The target is a bacterial macro domain-containing protein.

Target sequence: MAVKHIKGNIFNTKCQTIVNTVNCVGVMGKGIAFVHRLRYPKMYEEYKEHCKNKLIKTGSLWLYTKQENAPWILSFPTKFHWKYPSKIEWIEQGVQKFAETYEKKGITSIAFPLLGTHNGGLDTNEVKRLMDEYLGKCAIDIEIYDYDPNETDDLFALFKTKWLSLDEKIIKAETGIQPQYARKISEIIQNGEINSMITLANYDGIGEKTLEKAFGYVLNTNTLT

The site has two parts. One is a loop running from Phe80 to Pro85, with Trp90 nearby. The other is a strand, Leu61 to Tyr64, beside a helix bearing Lys97, Phe98 and Lys105.

The 81-residue minibinder starts as: MSSFHEELKEAMRKAGLDWVPPTEEELEEMTEEEYEKFLAIFQDPDNPVSKAFAAFAAESSSSSDDDDWVVTDDNGKPRKR

Backbone model:
């Protein structure tokens, strides 16, 4: 068993469990967290309820296992609030708790992003050293992803194919999206401005509701009448 | 339940600090310049507001109990215990 550092896209992992970094106030609005929200809206509704009840805390963990043909999601609080910075102590507390308890939770392999570095302001080398120290003691396969924005993910090819095959005549009926916004998504795909679900979800100029409808259509999580 | 803003405000008062945390609306409406000044407070580990914030967040952290992961039931909602 070994910790393996990967430059890539975490959504390509074959691990049983994938880590999503979260805050404690119920917002998955950017980055990898926003993609988790868009992929798994039922998970996101539970997250919001847990935050409302103050059950999501820095230094603690939440495991979501209600997945079919998808990894379990371990929500790892790295921030108290999305506008406030991370603290290295919260990262240490969370990885220590994981290392001490993962076997009892049924976790058999897991992929982590770099915790608290990009949006949390923590030093990348310090976080890597800390994660290696604690996770290196685990007896399971662990992947640590350093995000590569040039790497595509598991869903993008399907999304591109299904989205670009939409008939303009039925686009609003099938997706609930006004044609001008749907054409914007098609344009950025065709122009090569995005190459993954992460780069799509974080593209400046596409609204949150438009993305929710687009993901819902492709993943068949929308109900259309 | 008390909001994050109200809890942090009380923590700052208990620490003897005059600093008042921004409301959720104020955080959402910050200009880039205002946000940079806001973050600078927390970039200085010796700033009293930064220290009080860290202490506030530490009090909200989980215990050392190995079994205190979030527990969900009934479609992922917490149950009363």
């Amino acid at each position: 068993m070994a910790v393996k550092h990967i430059k890539g896209n975490i959504f390509n992992t074959k691990c049983q469990t994938i880590v999503n970094t979260v805050n404690c106030v119920g917002v998955m609005g950017k980055g990898i967290a926003f993609v988790h929200r868009l992929r798994y809206p039922k998970m996101y509704e539970e997250y919001k309820e847990h935050c409302k009840n103050k059950l999501i805390k820095t230094g603690s963990l939440w495991l979501y296992t209600k997945q079919e043909n998808a990894p379990w999601i371990l929500s790892f609080p790295t921030k108290f609030h999305w506008k406030y910075p991370s603290k290295i102590e919260w990262i240490e507390q969370g990885v220590q708790k994981f290392a001490e308890t993962y076997e009892k939770k049924g976790i058999t392999s897991i992929a982590f992003p770099l915790l608290g570095t990009h949006n949390g302001g923590l030093d990348t080398n310090e976080v890597k050293r800390l994660m290696d120290e604690y996770l290196g003691k685990c007896a399971i396969d662990i992947e640590i992803y350093d995000y590569d924005p040039n790497e595509t993910d598991d869903l993008f090819a399907l999304f591109k194919t299904k989205w670009l095959s939409l008939d303009e005549k039925i686009i609003k009926a099938e997706t609930g999206i006004q044609p001008q916004y749907a054409r914007k998504i098609s344009e950025i795909i065709q122009n090569g401005e995005i190459n993954s679900m992460i780069t799509l979800a974080n593209y400046d100029g596409i609204g949150e509701k438009t993305l929710e409808k687009a993901f819902g259509y492709v993943l068949n999580t929308n109900t259309l009448t | 339940m008390s909001s994050f803003h109200e809890e942090l405000k009380e923590a700052m008062r208990k620490a003897g600090l005059d600093w008042v945390p921004p409301t959720e609306e104020e955080l959402e409406e910050m200009t880039e310049e205002e946000y940079e000044k806001f973050l600078a407070i927390f970039q200085d580990p010796d700033n009293p507001v930064s220290k009080a914030f860290a202490a506030f967040a530490a009090e909200s952290s989980s215990s050392s109990d190995d079994d205190d992961w979030v527990v969900t039931d009934d479609n992922g909602k917490p149950r009363k215990r």

Its helices cover the loop, while its Trp69 and a short strand meet the second part. All structures and binding effects here are computed, not measured. Each mutant is made from the running best and compared with it, and every swap is in the binder.

Problem: Glu24, in helix 2, hydrogen-bonds to target His81. What does Glu24Asp do?

Solution: Predicted affinity increases, and this mutant becomes the running best. Asp24 keeps the bond and rests against target Trp82. The shorter acid may suit the spacing, though contacts also come and go elsewhere.

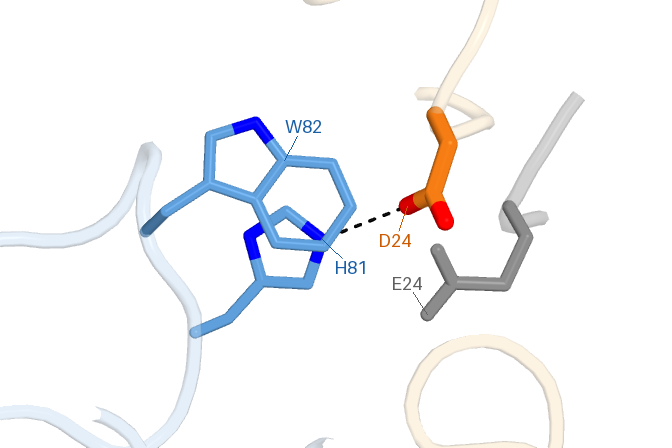
Glu24Asp by target His81 and Trp82, with the old side chain gray, the new orange and target residues blue. Here and below, any dashes link polar atoms that lie close in one sampled model; some don't hold up in repeat predictions, and the text doesn't count them.

Problem: Leu39 touches target Pro85, and Phe53, in helix 4, lies against target Tyr84 and Trp90. How does Leu39Ile + Phe53Asn fare?

Solution: The calculation disfavors it. Ile39 still meets Pro85, but Asn53 only grazes Tyr84. Lost aromatic packing is the likelier cause, although neither swap is tested alone.

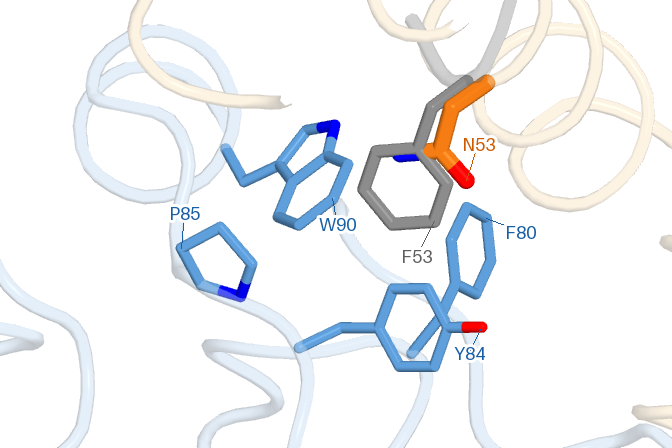
Phe53Asn with target Phe80, Tyr84, Pro85 and Trp90.

Problem: In helix 3, Phe38 presses on target Tyr84 and Leu39 on Pro85. What follows from Phe38Gln + Leu39Tyr?

Solution: Predicted affinity decreases sharply. Tyr39 keeps Pro85 and adds hydrogen bonds to the backbone of target Asn119 and Gly121, but Gln38 hardly reaches Tyr84, and binder Asp24 and Tyr35 lose their bonds to the loop. The new polar contacts apparently cannot make up for this.

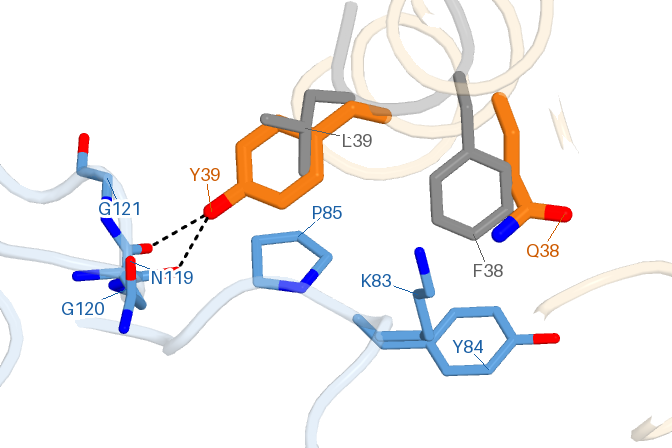
Phe38Gln + Leu39Tyr near target Tyr84, Pro85, Asn119 and Gly121.

Problem: What if Phe38, the partner of target Tyr84, changes alone, as Phe38Asn?

Solution: This is strongly disfavored by the calculation, which cannot place the binder reliably. The swap stands alone, so position 38 matters. Its ring probably both covers Tyr84 and supports the binder's helices, which a small amide could not do.

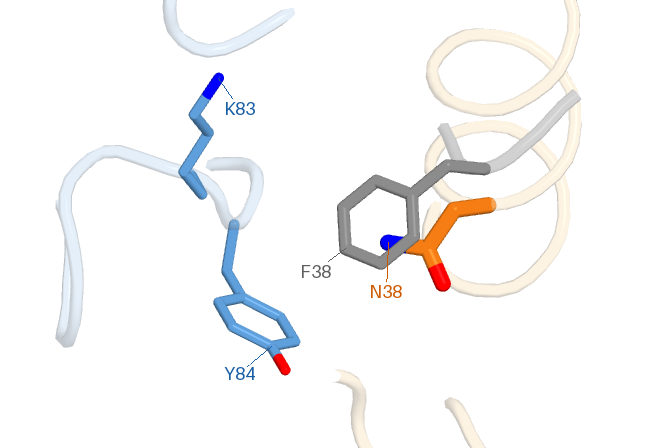
Phe38Asn beside target Lys83 and Tyr84.

Problem: Val70, in the binder's strand, touches target Leu55 and Trp62 and pairs with the backbone of Leu61. Does Val70Leu matter?

Solution: Predicted affinity is about level, so Val70 stays. Leu70 meets target His50 and Trp62, and backbone pairing extends to Leu63. The contacts do not explain why this brings no gain.

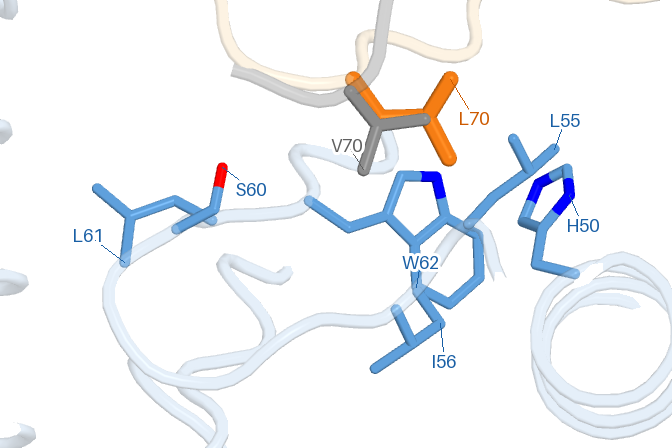
Val70Leu among target His50, Leu55, Leu61 and Trp62.

Problem: Glu7 forms a salt bridge with target Lys54, Asp24 bonds to His81, Ser61 bonds to Thr58, and Ser62 has no lasting partner. What about Glu7Ala + Asp24Phe + Ser61Ala + Ser62Thr?

Solution: A large decrease in predicted affinity follows. The salt bridge and both hydrogen bonds vanish. Phe24 lies against target Val25 and His81, while Ala61 now meets Glu89 and Gln93. Stripping polar anchors plausibly lets the helices slip, but no single swap can be blamed.

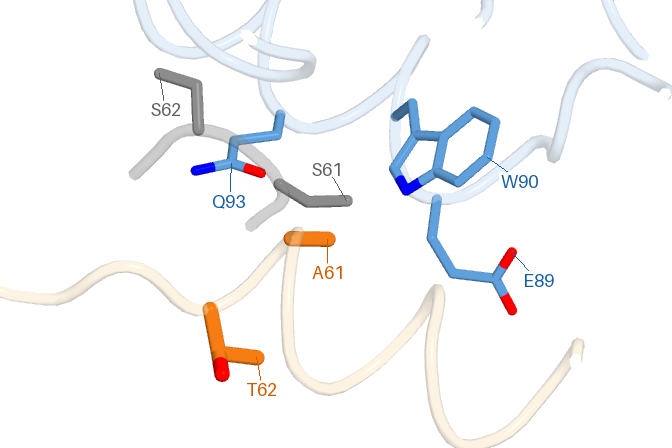
Ser61Ala and Ser62Thr near target Glu89, Trp90 and Gln93, with the old binder laid onto the new pose.

Problem: Phe4, in helix 1, nestles among target Val25, Phe80, His81 and Tyr84, and Ala57 touches Phe80 and Trp90. Asp67 brushes target Thr101, and Asp68 pairs with Lys105. Where does Phe4Leu + Ala57Ser + Asp67Glu + Asp68Glu lead?

Solution: Predicted affinity decreases, and the binder shifts. Leu4 retains only Phe80, Ser57 bonds to target Thr58, Glu67 has no lasting contact, and Glu68 loses the salt bridge. Thinner aromatic packing and the lost charge pair may both contribute.

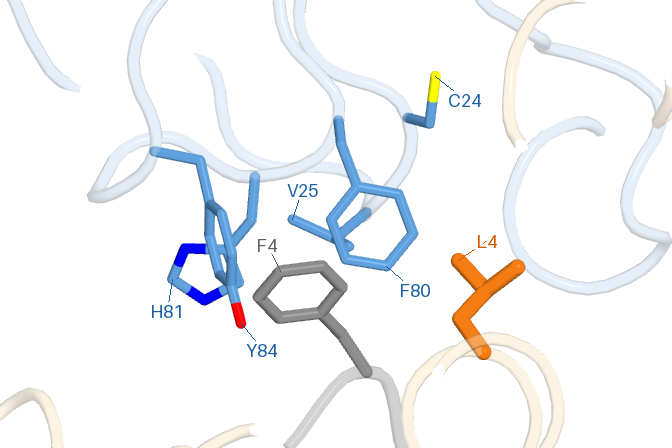
Phe4Leu with target Val25, Phe80, His81 and Tyr84.

Problem: Leu8 and Phe38 both touch target Tyr84, Ser62 is free, and Asp68 pairs with target Lys105. How does Leu8Ser + Phe38Gln + Ser62Ala + Asp68Asn compare?

Solution: The calculation strongly disfavors it and finds no dependable placement. Given the earlier result at position 38, losing that ring may be enough, and the polar Ser8 probably uncovers Tyr84 further.

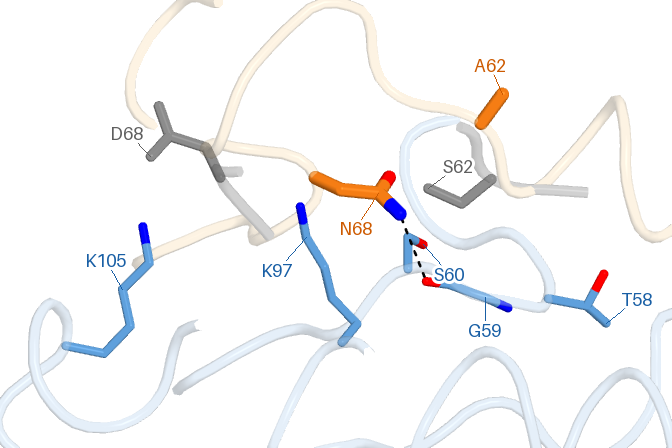
Ser62Ala and Asp68Asn near target Thr58, Lys97 and Lys105.

Problem: Phe53 meets target Tyr84 and Trp90, Ala57 meets Phe80 and Trp90, Val70 meets Leu55 and Trp62, and Val71 has no regular partner. What comes of Phe53Trp + Ala57Ile + Val70Leu + Val71Ile?

Solution: The calculation favors this mutant, and all its swaps enter the running best. Trp53 rests on Tyr84, Ile57 on Phe80 and Trp90, and Ile71 reaches target Lys105. Strand pairing lengthens, with binder Thr72 joining in. Val70Leu did that alone without benefit, so the gain more likely involves the other enlarged hydrophobic side chains.

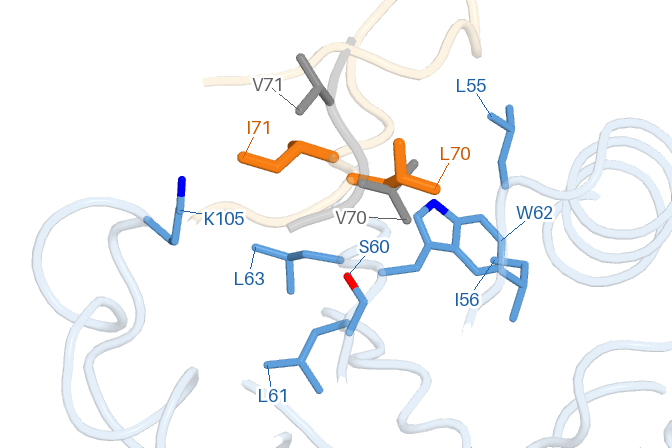
Val70Leu and Val71Ile by target Leu55, Trp62, Leu63 and Lys105.

Problem: Pro22, in a loop, skims target Tyr84, and Ile71 leans on target Lys105. What is the effect of Pro22Ile + Ile71Leu?

Solution: Predicted affinity decreases steeply, and the binder's position becomes uncertain. Proline may stiffen the loop before helix 2, and beta-branched residues such as valine and isoleucine suit strands better than leucine does. Either loss could be responsible.

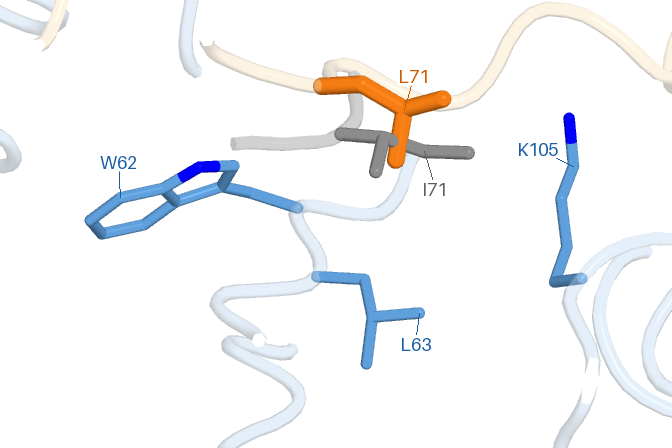
Ile71Leu beside target Trp62, Leu63 and Lys105.

Problem: Ser64, in the loop after helix 4, makes no lasting target contact. Does Ser64Val change anything?

Solution: The calculation is indifferent, and Ser64 remains. Val64 finds no partner either, so its added hydrophobic surface presumably goes unused.

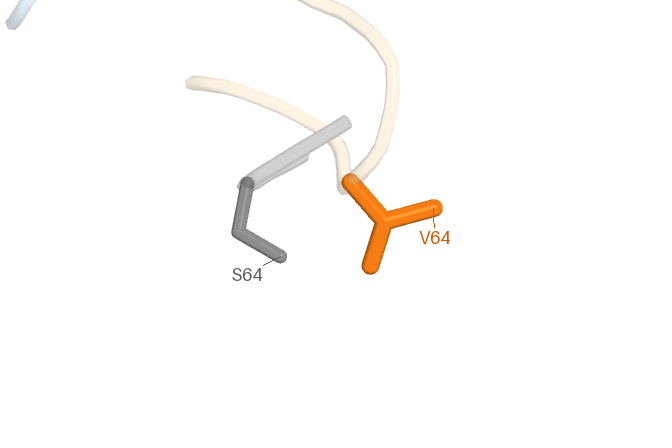
Ser64Val, with no target residue close enough to draw.

Problem: Ser60, in helix 4, touches target Phe80. What happens with Ser60Leu?

Solution: Predicted affinity holds roughly steady, and the swap is dropped. Leu60 also touches Phe80, but binder Phe4 loses that ring and other packing slips. The leucine may simply trade one contact for another.

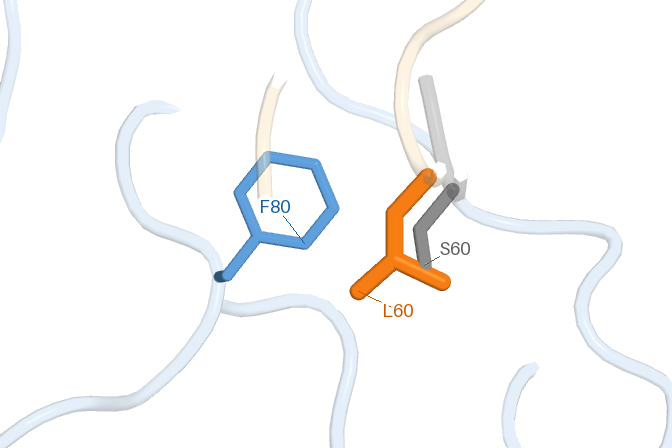
Ser60Leu against target Phe80.

Problem: Asp74, just past the binder's strand, brushes target Lys66. How is Asp74Lys received?

Solution: It is neither favored nor disfavored by the calculation, so Asp74 stays. Lys74 only skims target Thr65 and Lys66, probably too loosely for the reversed charge to matter.

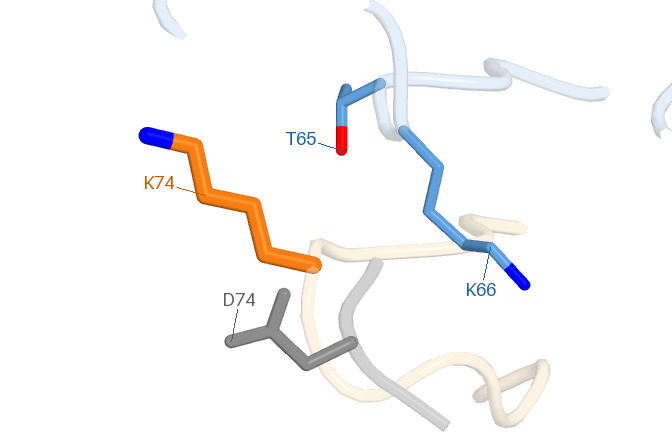
Asp74Lys near target Thr65 and Lys66.

Problem: Asp46 sits in a loop without a regular target partner. What does Asp46Asn bring?

Solution: Predicted affinity is essentially unchanged, as is the running best. Asn46 also stays clear of the target, which seems insensitive to this charge.

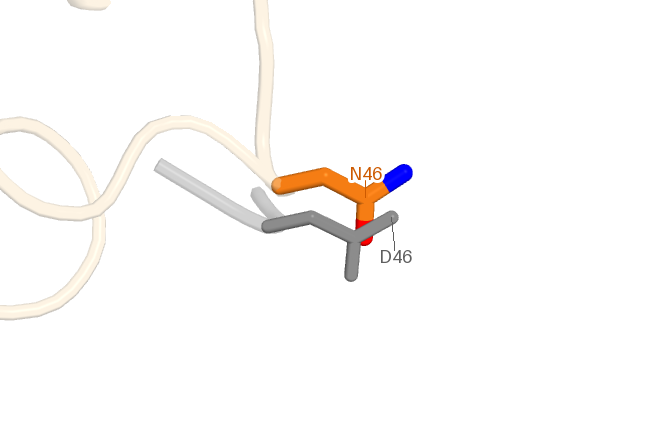
Asp46Asn, with no target residue in drawing range.

Problem: In the binder's loops, Pro21 grazes target Tyr84, Ser62 grazes Lys57 and Thr58, and Asp67 grazes Thr101, while Asp66 bonds through backbone to Lys97. How does Pro21Glu + Ser62Asn + Asp66Tyr + Asp67Ser turn out?

Solution: It is heavily disfavored by the calculation. Glu21 gains a salt bridge with target Lys83 and a hydrogen bond to Tyr84, yet binder Glu7, Asp24 and Glu28 lose their polar links, and Tyr66 makes no lasting contact. Removing proline may rearrange the loop, and removing acids near target lysines may add to the cost.

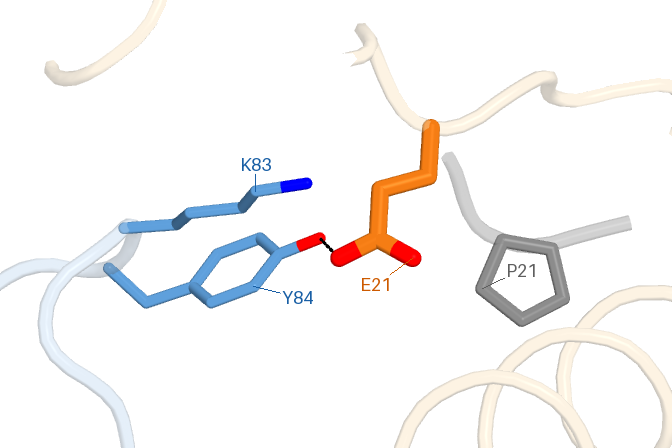
Pro21Glu with target Lys83 and Tyr84.

Problem: In helix 4, Ala54 has no regular partner, and Ser61 now only brushes target Lys57 and Thr58. What results from Ala54Leu + Ser61Asn?

Solution: Predicted affinity increases, giving a new running best. Leu54 lies along target Lys87, and Asn61 hydrogen-bonds to Thr58, including its backbone. Binder Trp53 adds contacts with target Pro85, Lys87 and Trp90. Together the longer side chains seem to seat the helix more snugly, though their shares are unknown.

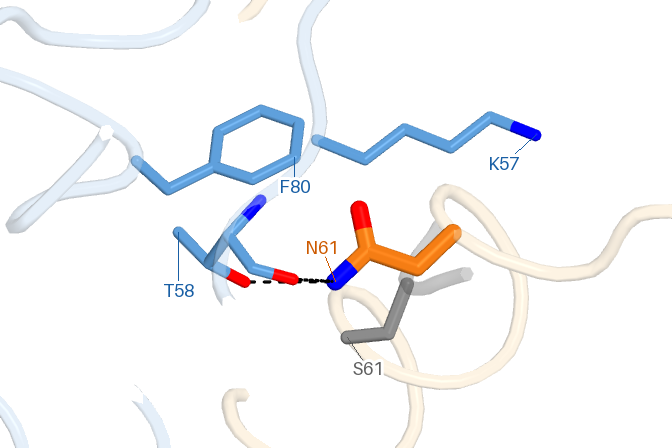
Ser61Asn by target Lys57, Thr58 and Phe80.

Problem: Pro78, in the binder's tail, rests on target His50. Does Pro78Thr make a difference?

Solution: The calculation shows no clear preference, and Pro78 is kept. Thr78 holds the contact and adds a hydrogen bond to His50, perhaps one that merely replaces a bond to water.

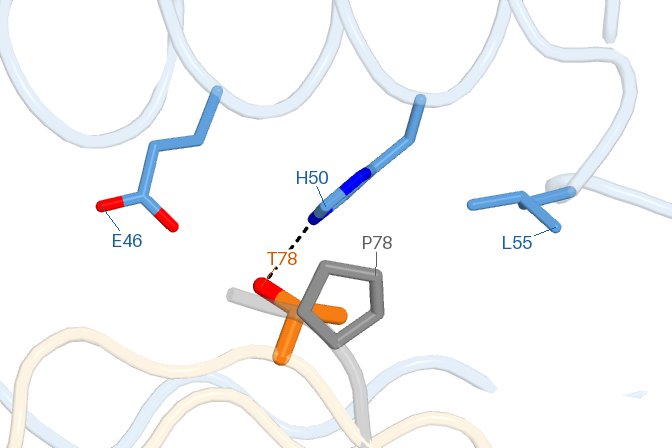
Pro78Thr near target Glu46, His50 and Leu55.

Problem: Thr72 hydrogen-bonds to target Glu46 and Trp62, touches Trp62, Tyr64 and Lys66, and pairs with the backbone of Leu63 and Thr65. What about Thr72Ser?

Solution: Predicted affinity scarcely moves, so Thr72 stays. Ser72 preserves the hydrogen bonds, adds one to target His50 and lets go of Lys66. The methyl group appears dispensable.

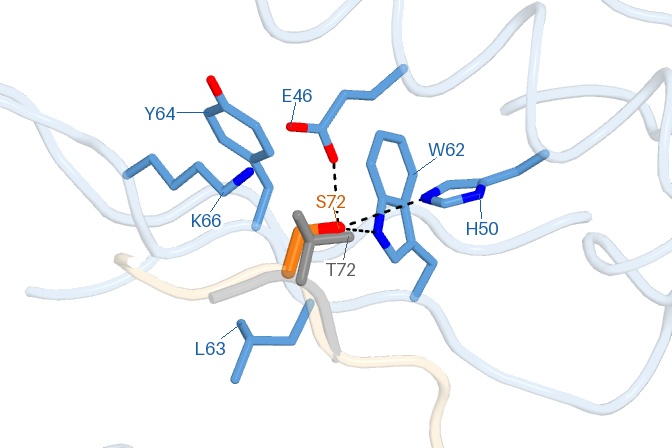
Thr72Ser among target Glu46, His50, Trp62 and Tyr64.

The best design overall carries Glu24Asp + Phe53Trp + Ala54Leu + Ala57Ile + Ser61Asn + Val70Leu + Val71Ile. The calculation favors it strongly over the start and models its interface with confidence.

Final sequence: MSSFHEELKEAMRKAGLDWVPPTDEELEEMTEEEYEKFLAIFQDPDNPVSKAWLAFIAESNSSSDDDDWLITDDNGKPRKR

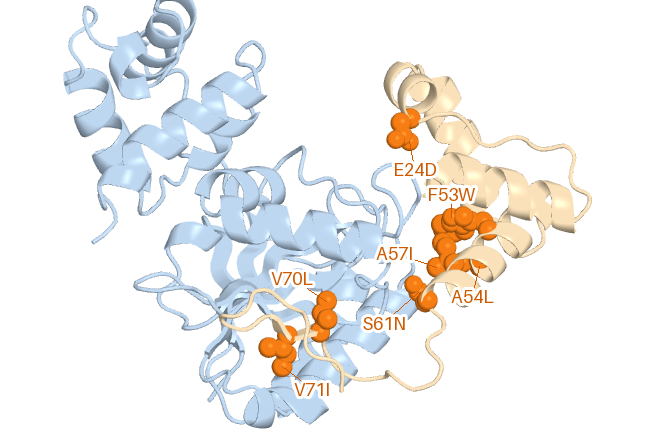
The final complex, target pale blue and binder pale orange, with side chains that differ from the start as orange spheres.

For this target, the predictions favor a hydrophobic cover over its Phe80, Tyr84, Pro85 and Trp90. Binder Phe38 has the clearest support. Aromatics at binder positions 4 and 53 and aliphatic side chains at 8, 54 and 57 are backed by combined swaps only. At the rim, the predictions favor Asp24 against target His81, and the best design also has Asn61 bonding to target Thr58, with Glu7 and Asp68 facing target Lys54 and Lys105.

At the second part of the site, binder Trp69 fills a hydrophobic pocket, though it is never varied. The adjoining strand pairs with the target's backbone, accepting valine or leucine at 70 and threonine or serine at 72, with beta-branched isoleucine at 71.

The predictions argue against polar replacements around target Tyr84 and, less certainly, against removing the rim's polar anchors or binder Pro21 and Pro22. Swaps at loosely engaged loop positions such as 46, 64 and 74 leave predicted affinity about where it is.